# Side-chain substitutions in a minibinder against a DUF2624 protein

The target was a DUF2624 domain-containing protein from Bacillaceae: MNIIMQQLINQKINSITESEFIQLAHKHGYQVTPAQTKAIFKIIKAQRIDIGNRSQIDQILERLRTETDPYIAGVVDELFEQFQHYLD

The starting design was a 66-residue minibinder: SDEEKIKIIIEIIDLFTIAILLLMYAIELDPEAEEDEEAREELEQILSQLAEIAAKIISLFKQLQQ

In silico complex, binder last:
Amino acid sequence: MNIIMQQLINQKINSITESEFIQLAHKHGYQVTPAQTKAIFKIIKAQRIDIGNRSQIDQILERLRTETDPYIAGVVDELFEQFQHYLD
Amino acid sequence: SDEEKIKIIIEIIDLFTIAILLLMYAIELDPEAEEDEEAREELEQILSQLAEIAAKIISLFKQLQQ
């Protein structure tokens, strides 16, 4: 289950369009602007995201811990700890 | 039920997708936020949304364990 969920998330991230992302965020109660979406998609086109790549994820989390509010970093750490639990 | 669990899994996938995309933006925005107040305000909005998404994903995982 966990490896399948990982593959589905990777597939969605790498295939989703800007319009689909805006609709997806709105469906879940989050607002993203067209300008933010364009910037996000420029970033993900420059590098391939793979949430199963532990080295990539560890680098992302380390940057988050050093660069953000400790409360928010703690919540995101909990998220990825739970995600790693379900991956195993 | 199996249908309820499938809906929870779909929602987790959706929320994770949003979270990862916002996280990538936050990381790129962080250096600009040191020097630009508009970038700082935008970063704070993104991080607040990430915290809400993370809490919901964790709650949904806990529902799957029941």

The site was mostly helical and hydrophobic. The binder's first helix ran from target Met5 and Ile9, past Phe21, Ile40 and Ile44, to Ile60 and Glu67. Its second helix lay against target Tyr30 and the stretch from Ile72 to Tyr86.

All structures and binding changes described here were computed, not observed. Each round made one substitution in the template, the best design up to that point.

## Round 1: phenylalanine 61 to histidine

The histidine variant had about the same predicted affinity as the template, which was kept. Near the end of the second helix, Phe61 had rested against target Met5, Phe83 and Tyr86. His61 instead touched target Gln82 and hydrogen-bonded to Tyr86, so the new interactions may have offset the lost hydrophobic packing.

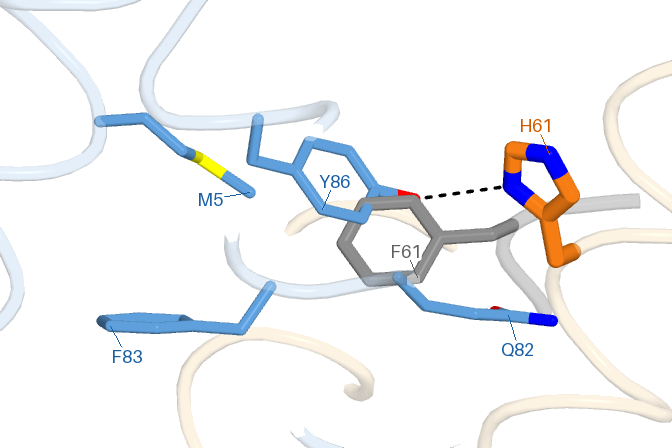
Phenylalanine 61 (gray) to histidine (orange), with target Met5, Gln82, Phe83 and Tyr86 in blue. These views use one predicted model apiece and draw its polar contacts as dashes; only those that persist from model to model count as bonds in the text.

## Round 2: aspartate 14 to leucine

Against the template, leucine was predicted to make a poorer binder, and it was dropped. Asp14, on the first helix, had formed a salt bridge to target Lys12 and a hydrogen bond to His28. Leucine preserved the packing against target Leu24 and His28 but could make neither polar interaction. The cost may have come from placing a bulky nonpolar group beside those polar side chains.

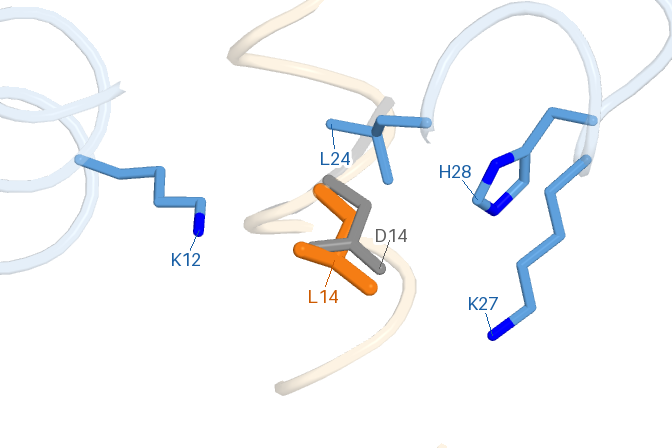
Aspartate 14 to leucine, beside target Lys12, Leu24, Lys27 and His28.

## Round 3: methionine 24 to aspartate

With aspartate in place, predicted binding stayed about level, and the template kept methionine. Both side chains reached from the first helix to target Ile43 and Ile49. A carboxylate between isoleucines would ordinarily pay for shedding its water, and the contacts did not explain why this one was tolerated.

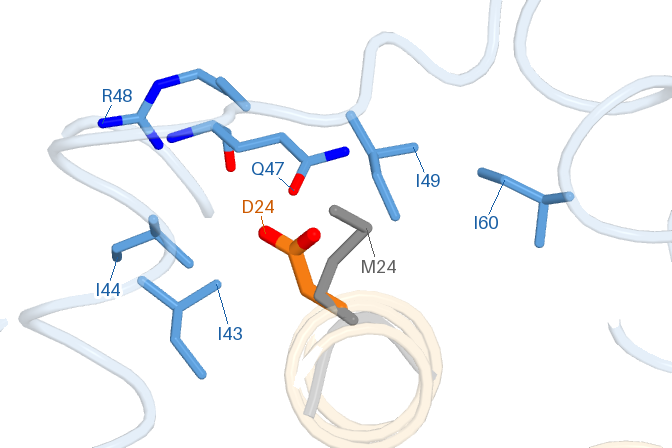
Methionine 24 to aspartate, near target Ile43, Ile44, Ile49 and Ile60.

## Round 4: isoleucine 58 to methionine

The bottom line on methionine was little change in predicted binding, so isoleucine stayed. From the second helix, Ile58 had touched target Glu78, Leu79 and Gln82. Met58 held on to the two polar neighbours and let go of the leucine, which suggested that this particular contact mattered little.

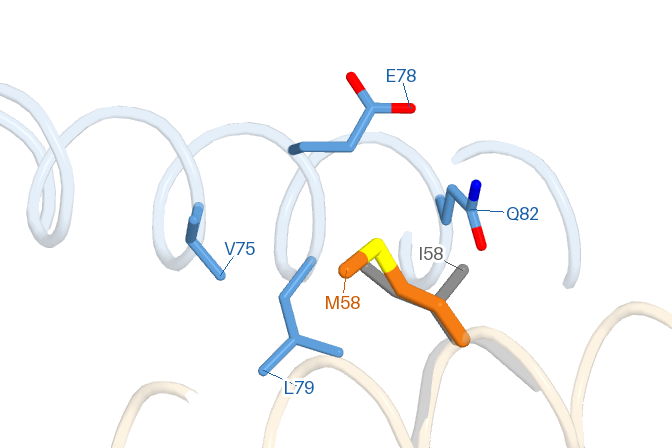
Isoleucine 58 to methionine, with target Val75, Glu78, Leu79 and Gln82.

## Round 5: alanine 51 to isoleucine

The computed verdict on isoleucine was neutral for binding, and it was not carried forward. Ala51, on the second helix, had only grazed target Val75, whereas the larger side chain reached target Tyr71 and Ile72. There was evidently room for it, but the added hydrophobic contact brought no clear reward.

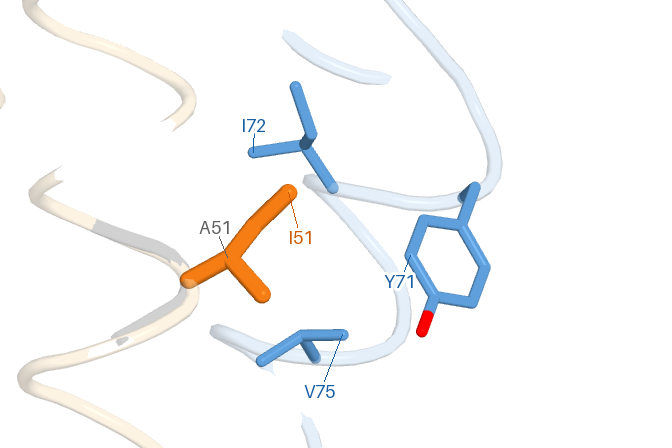
Alanine 51 to isoleucine, facing target Tyr71, Ile72 and Val75.

## Round 6: leucine 21 to phenylalanine

The phenylalanine variant gained predicted affinity and became the template. Leu21 had pointed from the first helix into a pocket formed by target Phe21, Ile40 and Ile44. The new ring kept those partners and also reached target Ile13, Ile16 and Phe41, probably filling nonpolar space that leucine had left open. Elsewhere, binder Met24 picked up target Ile44, and binder Leu50 met target Val76.

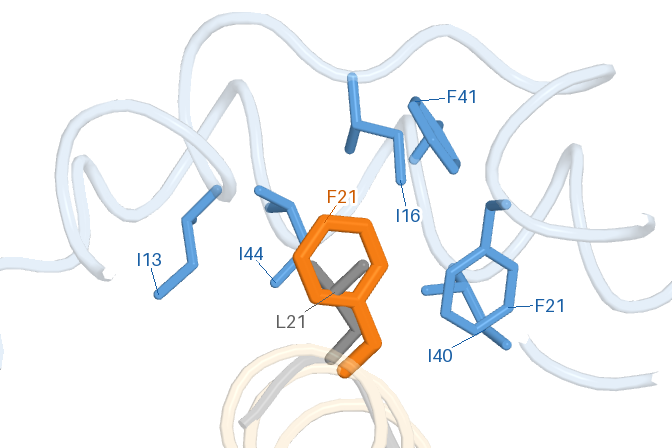
Leucine 21 to phenylalanine, among target Ile13, Ile16, Phe21, Ile40, Phe41 and Ile44.

## Round 7: isoleucine 13 to tryptophan

Compared with the new template, tryptophan was predicted to give a far poorer binder, and it was rejected. Binder Ile13, on the first helix, had sat against target Leu8 and Ile9. The indole exchanged target Leu8 for Met5, while binder Phe16 lost target Ile9 and binder Ile20 lost target Ile51. The large ring seemed to unsettle the packing along the next turns of the helix.

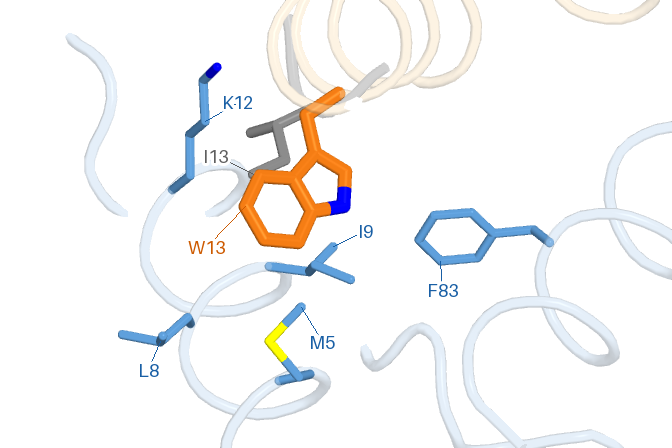
Isoleucine 13 to tryptophan, with target Met5, Leu8, Ile9, Lys12 and Phe83.

## Round 8: leucine 64 to serine

With serine in place, predicted binding fell sharply, so leucine was retained. Binder Leu64, near the C-terminus, had leaned on target Tyr86. The variant could not be placed reliably on the target, leaving no new contacts to interpret. A small polar side chain may have weakened that patch or the binder's own helix packing, but this was conjecture.

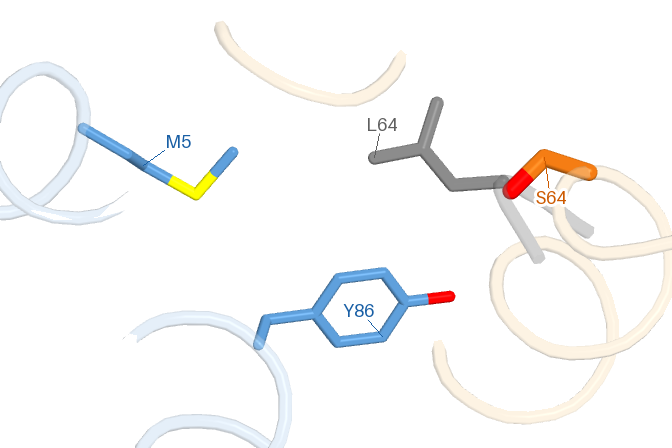
Leucine 64 to serine, with the variant laid onto the template's pose near target Met5 and Tyr86.

## Round 9: leucine 23 to phenylalanine

The upshot of phenylalanine here was poorer predicted binding, and the template stood. Leu23, on the first helix, had contacted target Ile60 and Leu64. The ring kept both and added target Val76, but binder Leu50 lost that same valine, and binder Leu47 came away from target Thr68 and Asp69. The extra bulk apparently competed with the binder's second helix for space.

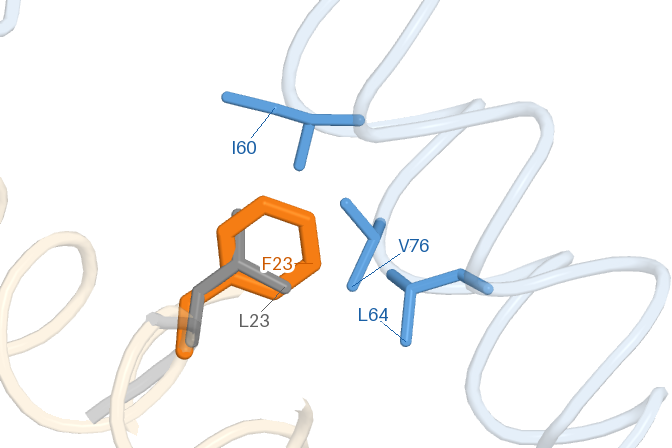
Leucine 23 to phenylalanine, against target Ile60, Leu64 and Val76.

## Round 10: phenylalanine 21 to serine

Serine was modelled as destabilizing for binding and was discarded. Of the pocket residues that the binder's ring had touched, Ser21 reached only target Phe21. A small hydroxyl side chain presumably left the hydrophobic cavity underfilled, consistent with the earlier advantage of phenylalanine over leucine.

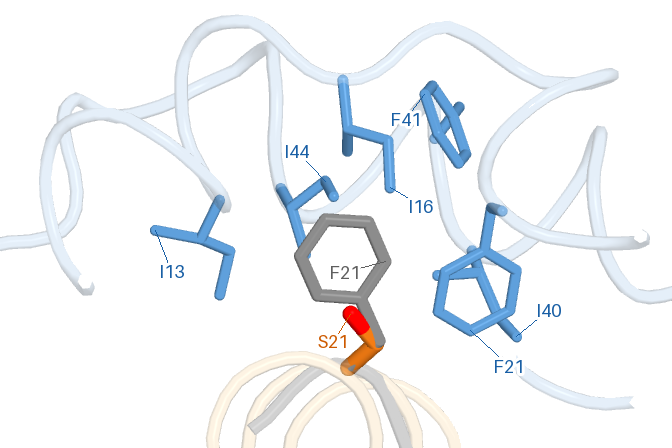
Phenylalanine 21 to serine, among target Ile13, Ile16, Phe21, Ile40, Phe41 and Ile44.

## Round 11: alanine 54 to leucine

The leucine variant was on a par with the template in predicted affinity, so alanine remained. Ala54, on the second helix, had touched target Leu79, and leucine extended to Val75 and Val76 as well. However, binder Leu50 lost target Val76 and binder Phe16 lost target Phe83, so gains and losses may have cancelled.

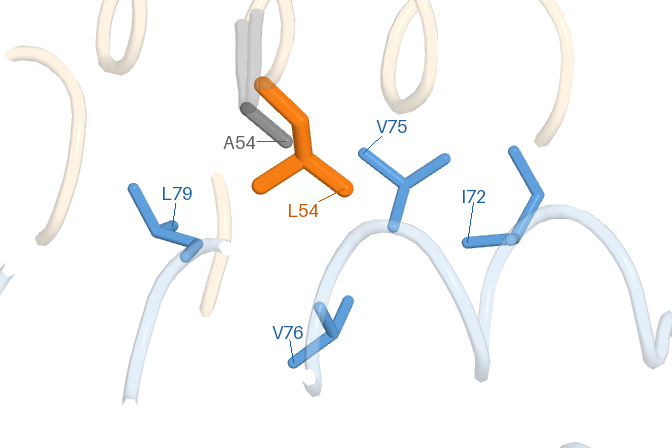
Alanine 54 to leucine, beside target Ile72, Val75, Val76 and Leu79.

## Round 12: phenylalanine 61 to leucine

Relative to the template, leucine was predicted to leave binding essentially unchanged, and it was not adopted. Leu61 kept target Phe83 and Tyr86 while trading Met5 for Gln82. Those aromatic target residues did not appear to need an aromatic partner at this position.

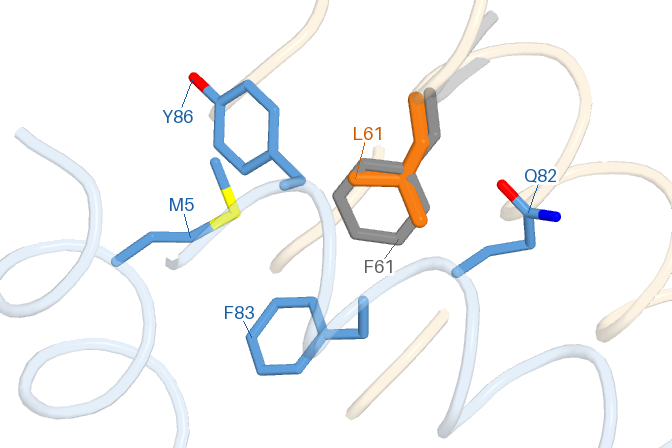
Phenylalanine 61 to leucine, with target Met5, Gln82, Phe83 and Tyr86.

## Round 13: isoleucine 13 to methionine

With methionine in place, predicted binding fell, and isoleucine was kept. Like tryptophan, Met13 touched target Met5 and Ile9 but gave up Leu8, and binder Ile20 again lost target Ile51. Both replacements pointed to a preference for compact, branched isoleucine. Methionine's flexibility may explain why it cost less than the rigid indole.

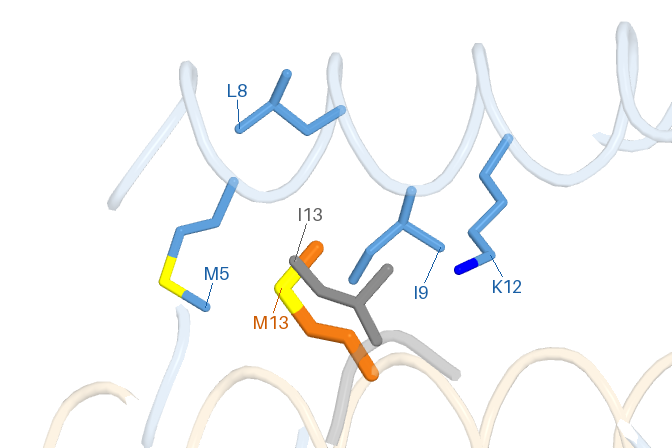
Isoleucine 13 to methionine, near target Met5, Leu8, Ile9 and Lys12.

## Round 14: threonine 17 to tryptophan

The net result of tryptophan was much poorer predicted binding, so threonine stayed. Thr17 had lain against target Lys12 and Leu24, one helical turn from binder Phe21. The indole entered that residue's pocket, touching target Ile16, Phe21, Ile40, Phe41, Ile44 and Lys45. Binder Phe21 in turn lost target Ile13, Ile16 and Ile44. The tryptophan seemed to win its contacts by displacing a ring that had fitted better.

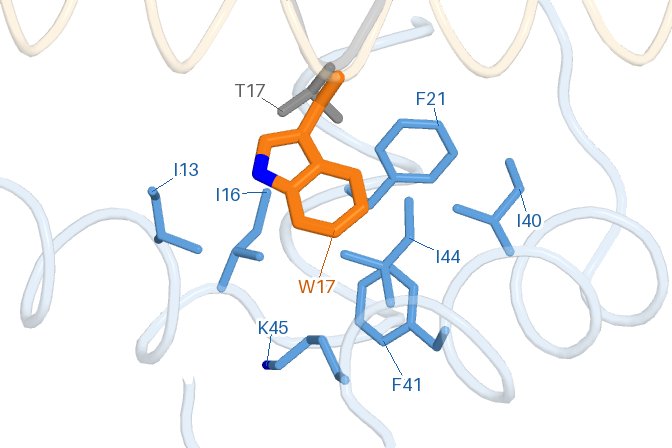
Threonine 17 to tryptophan, with the old binder laid onto the new pose among target Ile13, Ile16, Phe21, Ile40, Phe41 and Ile44.

## Round 15: aspartate 14 to glycine

Glycine was computed to be neutral for binding, and the template retained aspartate. Gly14 only brushed target Leu24, with neither the salt bridge to Lys12 nor the hydrogen bond to His28. Those interactions therefore seemed to offer little net benefit, as is common where water competes for them. Leucine's earlier penalty more likely reflected its own greasy bulk than the missing charge.

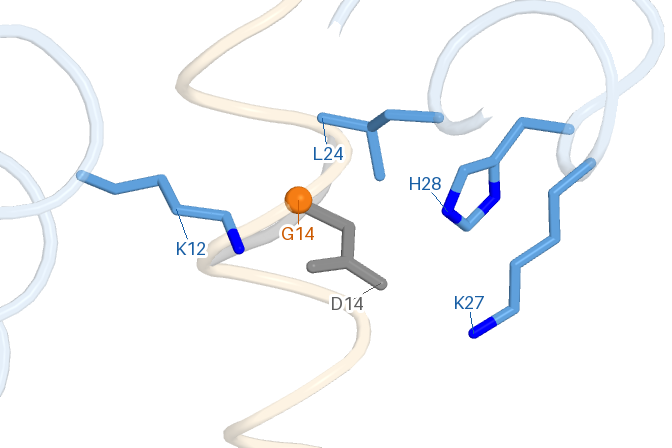
Aspartate 14 to glycine, beside target Lys12, Leu24, Lys27 and His28.

## Round 16: aspartate 30 to alanine

The alanine variant showed a gain in predicted affinity and became the template, carrying Phe21 with it. At the end of the first helix, Asp30 had touched target Thr68 while holding its negative charge close to target Glu67. Ala30 rested directly against that glutamate, so relief of repulsion was the likeliest explanation. Binder Ala51 and Ala54 also gained target Ile72 and Val75, respectively.

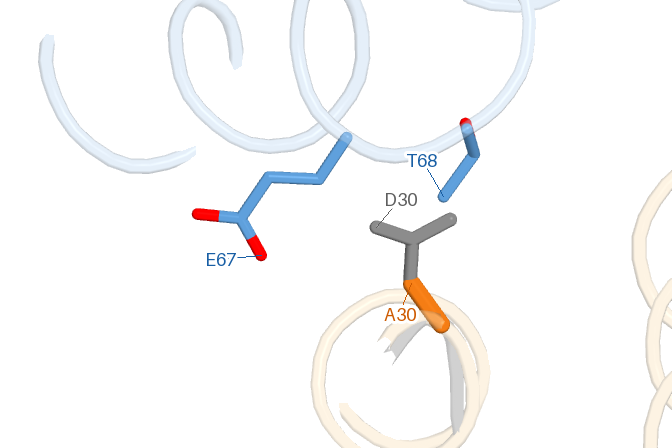
Aspartate 30 to alanine, next to target Glu67 and Thr68.

## Round 17: alanine 55 to lysine

Against this template, lysine was predicted to make neither a better nor a poorer binder, and it was left out. Ala55, on the second helix, had scarcely reached target Val75. Lysine's long side chain did lie against it, but binder Ala54 lost the same valine, so the contact seemed merely to pass between neighbours.

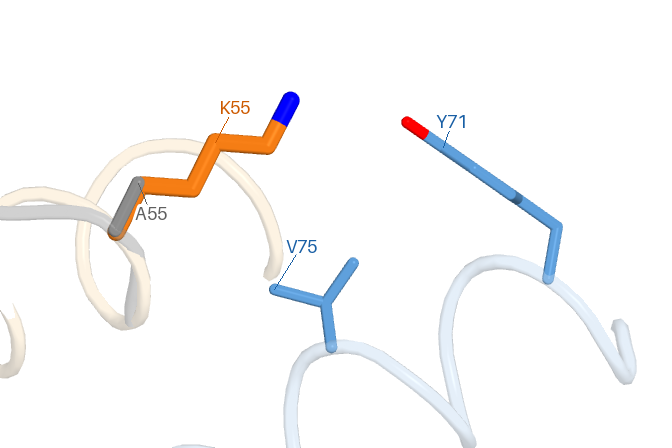
Alanine 55 to lysine, with target Tyr71 and Val75.

## Round 18: isoleucine 53 to alanine

With alanine in place, predicted binding rose, and Ala53 joined Phe21 and Ala30 in the template. Ile53, on the second helix, had pressed against Tyr30 in a target loop. Alanine kept that contact and added a backbone hydrogen bond to the tyrosine, which now also touched binder Leu15 and Ile18. Trimming the side chain probably let the target's ring settle between the two binder helices.

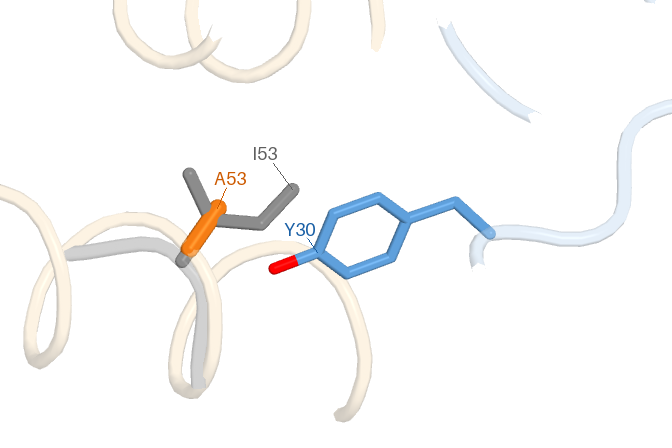
Isoleucine 53 to alanine, facing target Tyr30.

## Round 19: phenylalanine 61 to methionine

On balance, methionine left predicted binding unaffected, so phenylalanine remained. In this template Phe61 had touched target Met5, Gln82, Phe83 and Tyr86, of which Met61 kept only Gln82 and Phe83. Together with histidine and leucine, this suggested a position that was undemanding about its exact contacts.

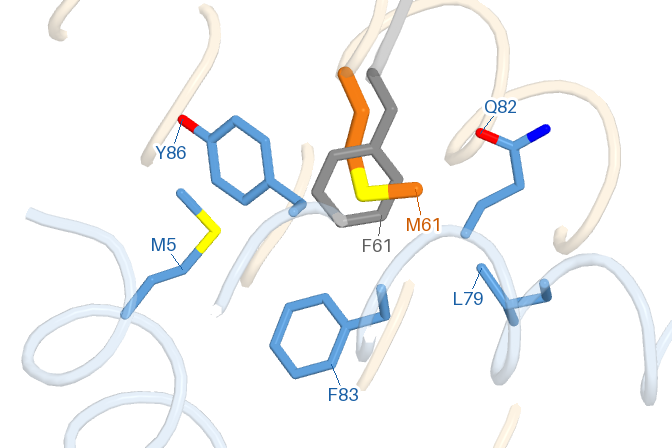
Phenylalanine 61 to methionine, with target Met5, Leu79, Gln82, Phe83 and Tyr86.

## The final design and what the target wants

The best design was the template from round 18: SDEEKIKIIIEIIDLFTIAIFLLMYAIELAPEAEEDEEAREELEQILSQLAEAAAKIISLFKQLQQ

It combined leucine 21 to phenylalanine, aspartate 30 to alanine and isoleucine 53 to alanine. It was predicted to bind far better than the start, and its interface was modelled with confidence.

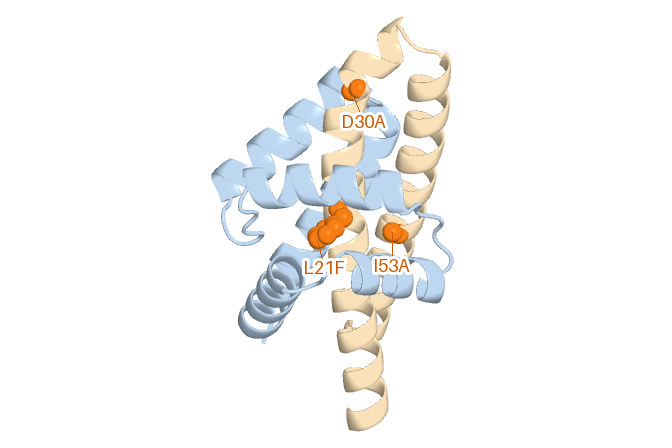
The final complex, with the target in pale blue, the binder in pale orange and side chains that differ from the start as orange spheres.

The predictions favored a hydrophobic face on the binder's first helix, anchored by phenylalanine at 21 in the pocket around target Phe21, Ile40 and Ile44. On the same helix they preferred modest side chains: isoleucine at 13, threonine at 17 and leucine at 23. They also favored a small uncharged residue at 30 beside target Glu67, a small one at 53 beside target Tyr30, and leucine at 64 against target Tyr86.

Binder positions 24, 51, 54, 55, 58 and 61 tolerated the substitutions tried without clear predicted benefit, and position 14 accepted glycine but not leucine. The choices to avoid, by these predictions, were serine at 21 or 64, a negative charge beside target Glu67, and longer or bulkier side chains at 13, 17 and 23, whose new contacts came at their neighbours' expense.